# Fitting a helical minibinder to a HicB antitoxin

One phenylalanine stood out at this site. It lay on a strand of the target, where a binder could both lean against its ring and hydrogen-bond to its backbone. The target was a type II toxin-antitoxin system HicB family antitoxin from Dyadobacter, or possibly one domain of it.

Target sequence: MKKPKIVLEVIKEEDGFSAIADIDDKFIGTQGDNMDELKQNILEVVNLTFSEDGFTYSIDEIELRLPIEKPETLLH

The starting minibinder, 74 residues long: SRKEEYLEILRAGKEFAKENGLSPKDVFAIVNKIFNNEEFYKEFIEKSGGKRFLKDPEERKEAFEFVIEILKEQ

In silico complex, binder last:
């Protein structure tokens, strides 16, 4: 199996951000108080999750899908 | 969905860490292990009485501490 492409959904929280994904048969999730902390925590949890499969990621190999800037998505 | 459940448990884990003076990062790693192991996930949900951990600090403490103890035995 090839090295999975990592794409996380970022969700704005009242006091920070969450990042979540379901990749292959594995779940990835973490939080951060700001985007810099979130990115650090993402790197850690991704490598925790996939190191047993023999893969190592750098932050530039991880795509973040940031929240939509249209607040109406949150209303409906 | 399983992603929504993970997010709920992740939020509860952050609250558990705050309530008990623990590092949120250590608890996020625990949540990752819970959600990626069917047996740990079942044990956590059963111990928490379904989803009472979302609203009740005592229930989440009991459930998280239970799983932490199991992880120490490995």
């Amino acid at each position: 199996m090839k090295k999975p492409k990592i794409v996380l959904e970022v969700i704005k929280e009242e006091d920070g951000f969450s990042a979540i994904a379901d990749i292959d048969d594995k779940f990835i999730g973490t939080q951060g108080d700001n985007m810099d902390e979130l990115k650090q925590n993402i790197l850690e949890v991704v490598n925790l999750t996939f190191s047993e499969d023999g893969f190592t990621y750098s932050i530039d190999e991880i795509e973040l899908r940031l929240p939509i800037e249209k607040p109406e998505t949150l209303l409906h | 969905s399983r992603k929504e459940e993970y997010l709920e448990i992740l939020r509860a884990g952050k609250e558990f860490a705050k309530e008990n003076g623990l590092s949120p990062k250590d608890v996020f790693a625990i949540v990752n292990k819970i959600f990626n192991n069917e047996e740990f996930y079942k044990e956590f949900i059963e111990k928490s009485g379904g989803k009472r951990f979302l609203k009740d600090p005592e229930e989440r403490k009991e459930a998280f501490e239970f799983v932490i103890e199991i992880l120490k035995e490995q």

Every structure here was predicted, and every effect on binding was a model's judgment of the interface, with nothing measured. Each candidate carried mutations in the binder, made on the best design so far.

## 1. p.Lys3Met

We begin on binder helix 1, where Lys3 formed a salt bridge with target Glu9 and lay against Ile20, Ala21 and Asp22. With p.Lys3Met, predicted affinity was essentially unchanged, so the starting design stayed. Methionine touched target Ile20, Ala21 and Phe27, and this nonpolar packing may have offset the lost charge pair.

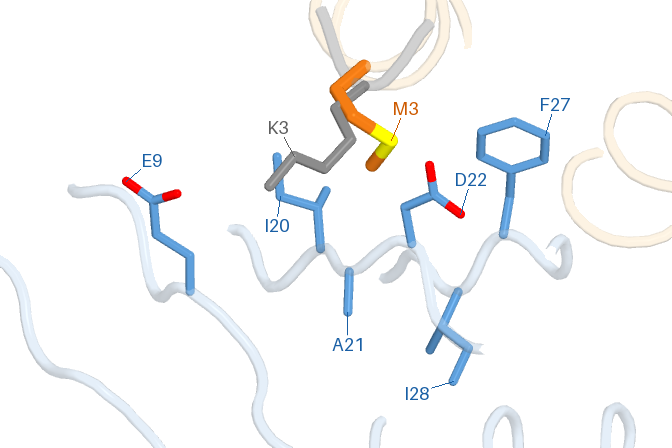
Binder p.Lys3Met, with the old side chain gray, the new one orange, and target residues including Glu9, Ile20 and Phe27 blue. Here and below, any dashes link polar atoms that lie close in one sampled model; a bond that most other predictions lack is treated as absent in the text.

## 2. p.Arg11Ala

Farther along, binder Arg11 paired with target Glu13. The mutation p.Arg11Ala brought a large predicted loss. Alanine found no lasting partner and the binder shifted, suggesting that the salt bridge had helped position the helix.

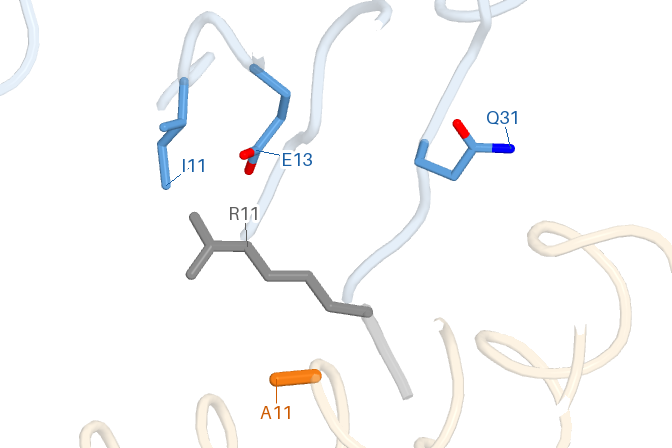
Binder p.Arg11Ala near target Ile11, Glu13 and Gln31.

## 3. p.Leu10Val

Binder Leu10 rested on target Gly29 and Thr30. The p.Leu10Val candidate underperformed in silico. Valine only grazed target Gln31, probably because its shorter side chain could not reach across to the flat surface left by glycine.

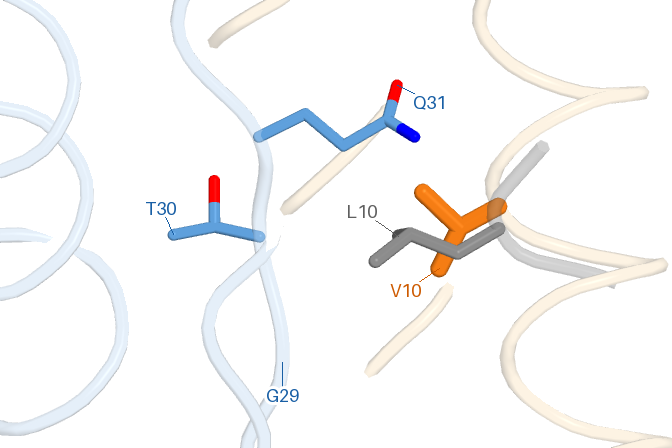
Binder p.Leu10Val beside target Gly29, Thr30 and Gln31.

## 4. p.Lys3Ala, p.Leu10Arg and p.Phe28Leu

This candidate changed binder Lys3 and Leu10, whose partners we have met, together with Phe28, which reached target Gln31 from helix 2. Predicted affinity decreased sharply. The binder could not be placed reliably, so no contacts were available to explain the loss.

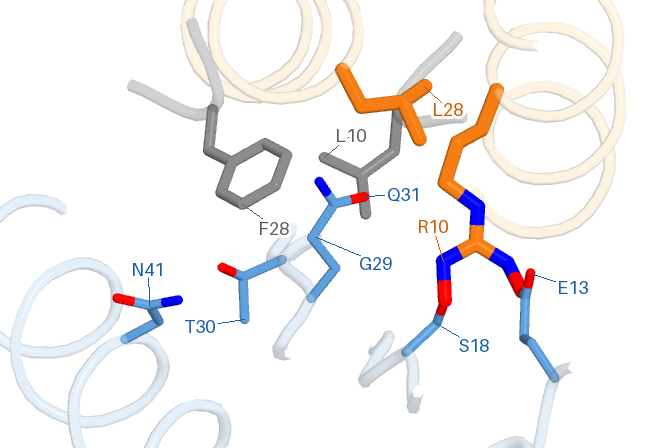
Binder p.Leu10Arg and p.Phe28Leu with target Gly29, Thr30 and Gln31.

## 5. p.Lys3Ala, p.Asn32His and p.Phe35Tyr

On helix 2, binder Asn32 hydrogen-bonded to target Thr49 and the Phe27 backbone while touching Val45 and Leu48. Binder Phe35 leaned on target Phe27. Mutating both, along with Lys3, gave lower predicted affinity.

Histidine kept asparagine's contacts except the backbone bond. Binder Tyr35 merely brushed target Phe27, as Ala3 did target Ile20. Any of these weakened contacts could have contributed.

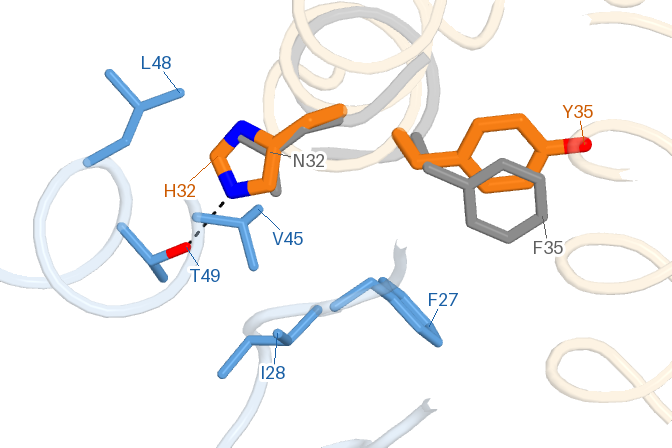
Binder p.Asn32His and p.Phe35Tyr with target Phe27, Val45, Leu48 and Thr49.

## 6. p.Leu10Asn, p.Phe28Thr and p.Asn36Tyr

Binder Asn36 lay against target Phe27 and hydrogen-bonded to its backbone. Here it changed alongside Leu10 and Phe28, which covered target Gly29 through Gln31. The candidate was far inferior by the score.

The binder moved, with Tyr36 bonding to the target Gly29 backbone and touching Val45. Binder Thr28 still met target Gln31, but Asn10 made only glancing contacts. The new arrangement apparently could not replace the old.

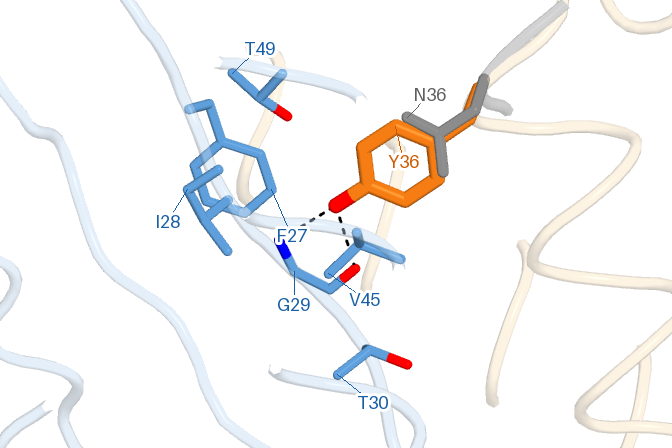
Binder p.Asn36Tyr near target Phe27, Gly29 and Val45, with the old binder overlaid on the new pose.

## 7. p.Asn36Asp

What about changing that partner of target Phe27 alone? With p.Asn36Asp, predicted affinity was much lower. Aspartate only skimmed target Lys26, and binder positions 32 and 36 both lost their bonds to the target Phe27 backbone. Aspartate resembles asparagine in shape, but its charged side chain cannot donate a hydrogen bond, which was the likely problem.

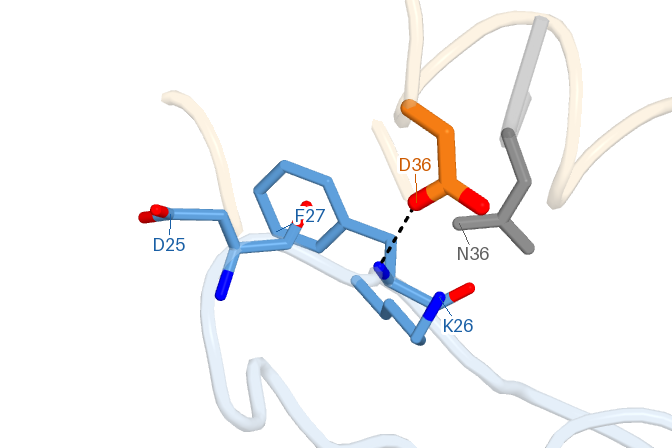
Binder p.Asn36Asp beside target Asp25, Lys26 and Phe27.

## 8. p.Lys3Gly, p.Phe35Ile and p.Asn36Phe

These mutations replaced binder Phe35 and Asn36, both on target Phe27, and Lys3, the partner of target Glu9. A large predicted loss followed. No dependable binding arrangement emerged, so the missing amide and glycine's poor helix-forming tendency remained only possible causes.

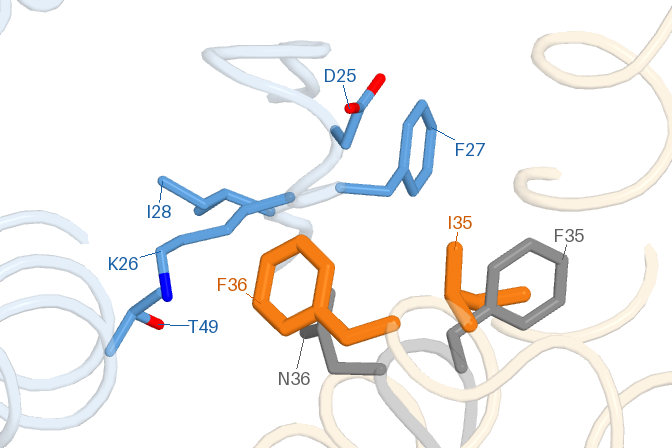
Binder p.Asn36Phe and p.Phe35Ile near target Lys26, Phe27 and Ile28.

## 9. p.Phe28Tyr, p.Ile45Leu and p.Leu54Ser

Binder Phe28 touched target Gln31, whereas Ile45 and Leu54, on binder helices 3 and 4, had no regular target partners. Predicted affinity decreased when all three changed.

Tyrosine spread across target Gly29, Thr30 and Gln31, but binder Leu10 lost target Thr30, and binder Lys14 lost its salt bridge to target Asp33. The tyrosine may have nudged helix 1, or the other mutations may have disturbed the fold.

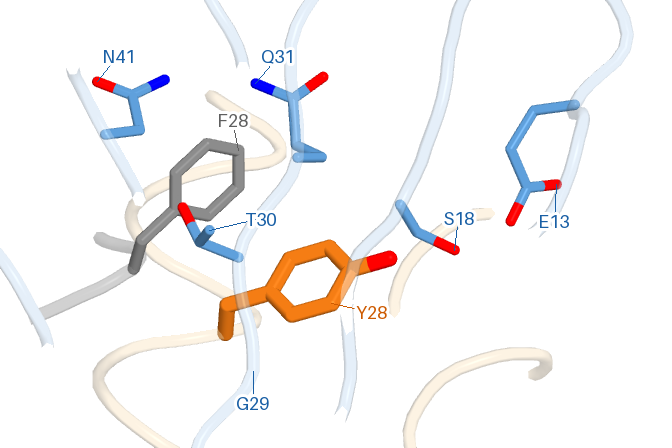
Binder p.Phe28Tyr with target Gly29, Thr30 and Gln31.

## 10. p.Arg2Val, p.Lys3Asn and p.Leu7Trp

Back on helix 1, Arg2 lay against target Phe27, Lys3 paired with target Glu9, and Leu7 lightly touched target Ile11, Glu13, Ser18 and Ile20. Their joint replacement underperformed badly in silico. Tryptophan may have been too bulky, but without a reliably placed binder the cause stayed open.

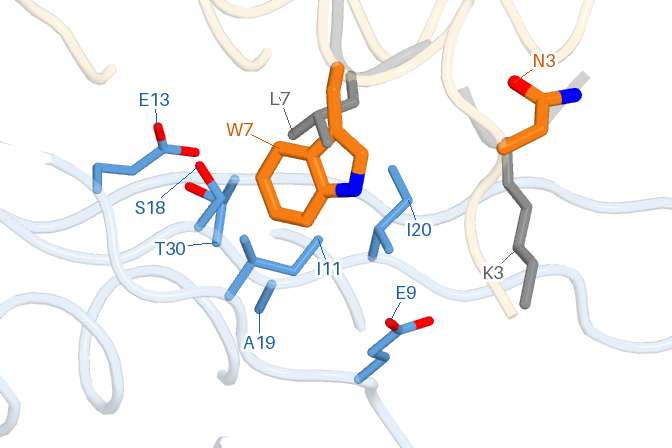
Binder p.Leu7Trp and p.Lys3Asn, overlaid on the earlier pose, near target Glu9, Ile11 and Ile20.

## 11. p.Tyr6Leu

Binder Tyr6 contacted target Ile20, Phe27, Ile28 and Gly29, and hydrogen-bonded to the Gly29 backbone. The p.Tyr6Leu candidate outperformed the starting design in silico and became the best design so far.

Leucine touched only target Ile20. Meanwhile, binder Asn32 gave up its bonds to target Phe27 and Thr49 and took over the Gly29 backbone. Removing tyrosine perhaps let helix 2 settle better along the strand, even though binder Asp26 now sat near the like-charged target Glu44.

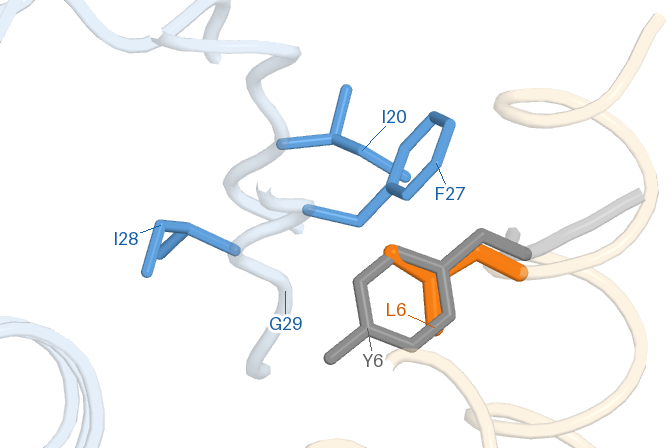
Binder p.Tyr6Leu with target Ile20, Phe27, Ile28 and Gly29.

## 12. p.Lys14Arg, p.Lys25Phe and p.Leu71Tyr

In the Leu6 design, binder Lys14 and Lys25 formed salt bridges with target Asp33 and Glu44, respectively, while Leu71 on helix 5 had no stable target contact. Mutating them made predicted affinity much lower.

Arginine bonded to target Gln31 instead, phenylalanine met target Asn41 and Glu44, and tyrosine found no partner. Giving up both salt bridges together may have been too costly.

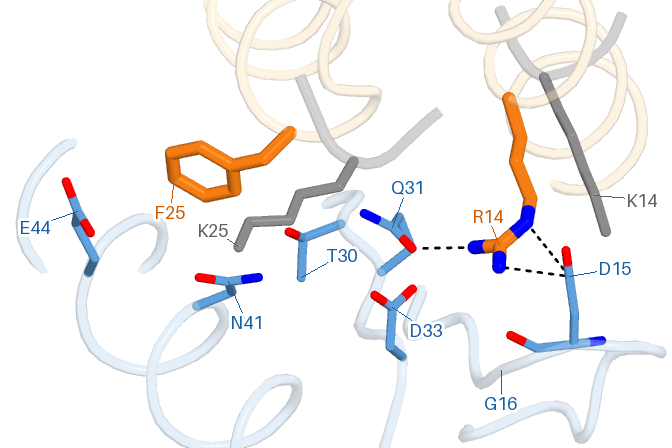
Binder p.Lys14Arg and p.Lys25Phe near target Gln31, Asp33, Asn41 and Glu44, with the old binder overlaid on the new pose.

## 13. p.Lys25Tyr

Here only Lys25, helix 2's link to target Glu44, changed. The p.Lys25Tyr candidate was inferior by the score. Tyrosine lay against target Glu37 and Asn41 and hydrogen-bonded to Glu37, seemingly a poor exchange for the salt bridge.

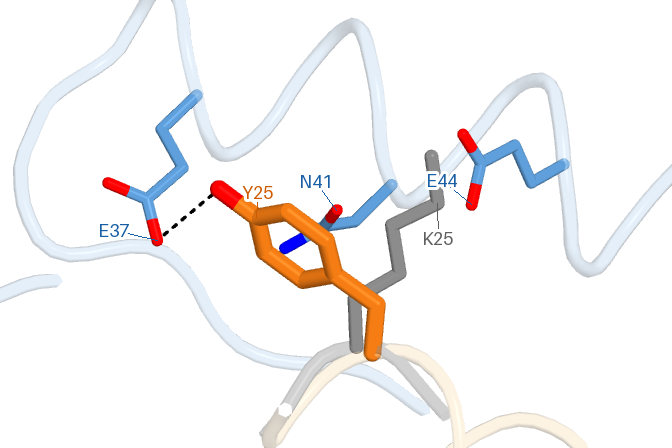
Binder p.Lys25Tyr with target Glu37, Asn41 and Glu44.

## 14. p.Lys3Met, p.Lys25Phe and p.Glu62Lys

By now binder Lys3 rested on target Ile20, Ala21, Asp22 and Phe27, without its original salt bridge. Binder Lys25 still paired with target Glu44, and Glu62 on helix 5 had no consistent target partner. Predicted affinity increased, and all three mutations were carried forward.

Methionine kept the same neighbors without lysine's charge. Phenylalanine stretched along the target helix over Asn41, Glu44, Val45 and Leu48, reaching nonpolar residues that the rings in candidates 12 and 13 had missed. Better hydrophobic packing was a plausible reason, although no single mutation could be credited.

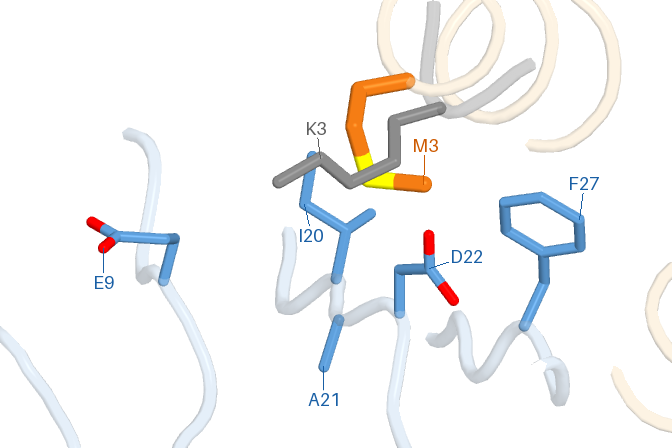
Binder p.Lys3Met among target Ile20, Ala21, Asp22 and Phe27.

## 15. p.Phe35Met, p.Lys51Glu and p.Arg60Lys

Binder Phe35 still leaned on target Phe27, while Lys51 and Arg60, on helices 4 and 5, made no lasting target contact. This combination produced a large predicted loss.

Methionine also touched target Phe27, though binder Leu7 lost target Ile20. Those contacts hardly explained so large a change. Ring-to-ring packing may have mattered, but so may the other mutations.

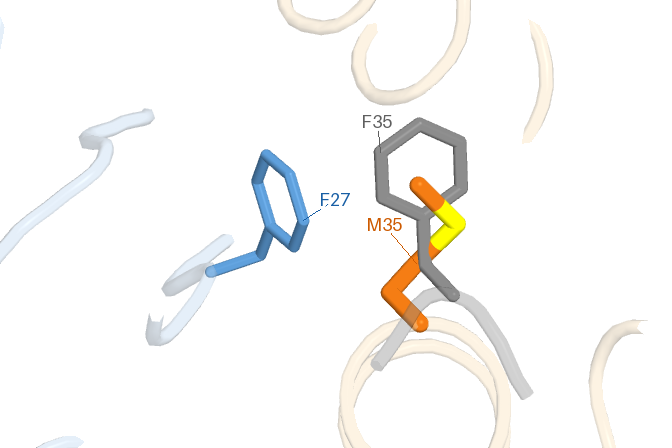
Binder p.Phe35Met beside target Phe27.

## 16. p.Leu6Tyr

The mutation p.Leu6Tyr restored the original residue where binder Leu6 touched target Ile20. Predicted affinity decreased steeply. Tyrosine reclaimed target Phe27, Ile28 and the Gly29 backbone, and binder Asn32 lost its bond there. Binder Leu7 also parted from target Ile20, and Phe25 from target Leu48. This supported the inference that tyrosine made its contacts at the expense of the wider interface.

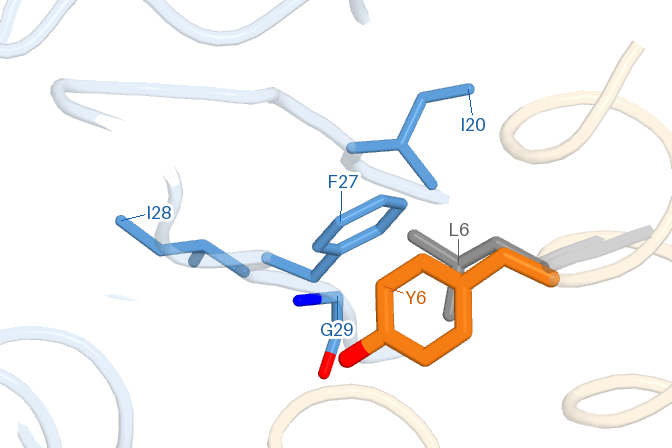
Binder p.Leu6Tyr with target Ile20, Phe27, Ile28 and Gly29.

## What the target wanted

The best design overall was candidate 14, carrying p.Lys3Met, p.Tyr6Leu, p.Lys25Phe and p.Glu62Lys. Its predicted affinity was far higher than the starting design's, and its interface was modelled with confidence.

Final sequence: SRMEELLEILRAGKEFAKENGLSPFDVFAIVNKIFNNEEFYKEFIEKSGGKRFLKDPEERKKAFEFVIEILKEQ

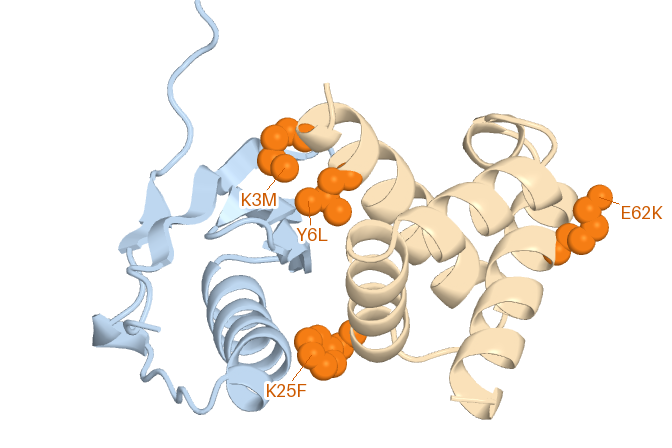
The final complex, with the target pale blue, the binder pale orange, and side chains that differ from the start as orange spheres.

On binder helix 1, the predictions favored nonpolar, nonaromatic side chains against the target's strands: Met3, Leu6 and Leu7 around target Ile20, and Leu10 reaching target Gly29 and Thr30. Beside them, the positive Arg11 and Lys14 paired with target Glu13 and Asp33.

On helix 2, they favored phenylalanines for packing, with Phe25 on the target helix, Phe28 on target Thr30 and Gln31, and Phe35 joining binder Arg2 on target Phe27. The neutral amides of Asn32 and Asn36 bonded to the target backbone at Gly29 and Phe27.

Single mutations gave the clearest warnings: the predictions disfavored tyrosine at binder position 6 or 25, valine at 10, alanine at 11 and aspartate at 36. At position 6, they preferred a modest side chain that seemed to leave room for its neighbors over a larger one with richer contacts of its own.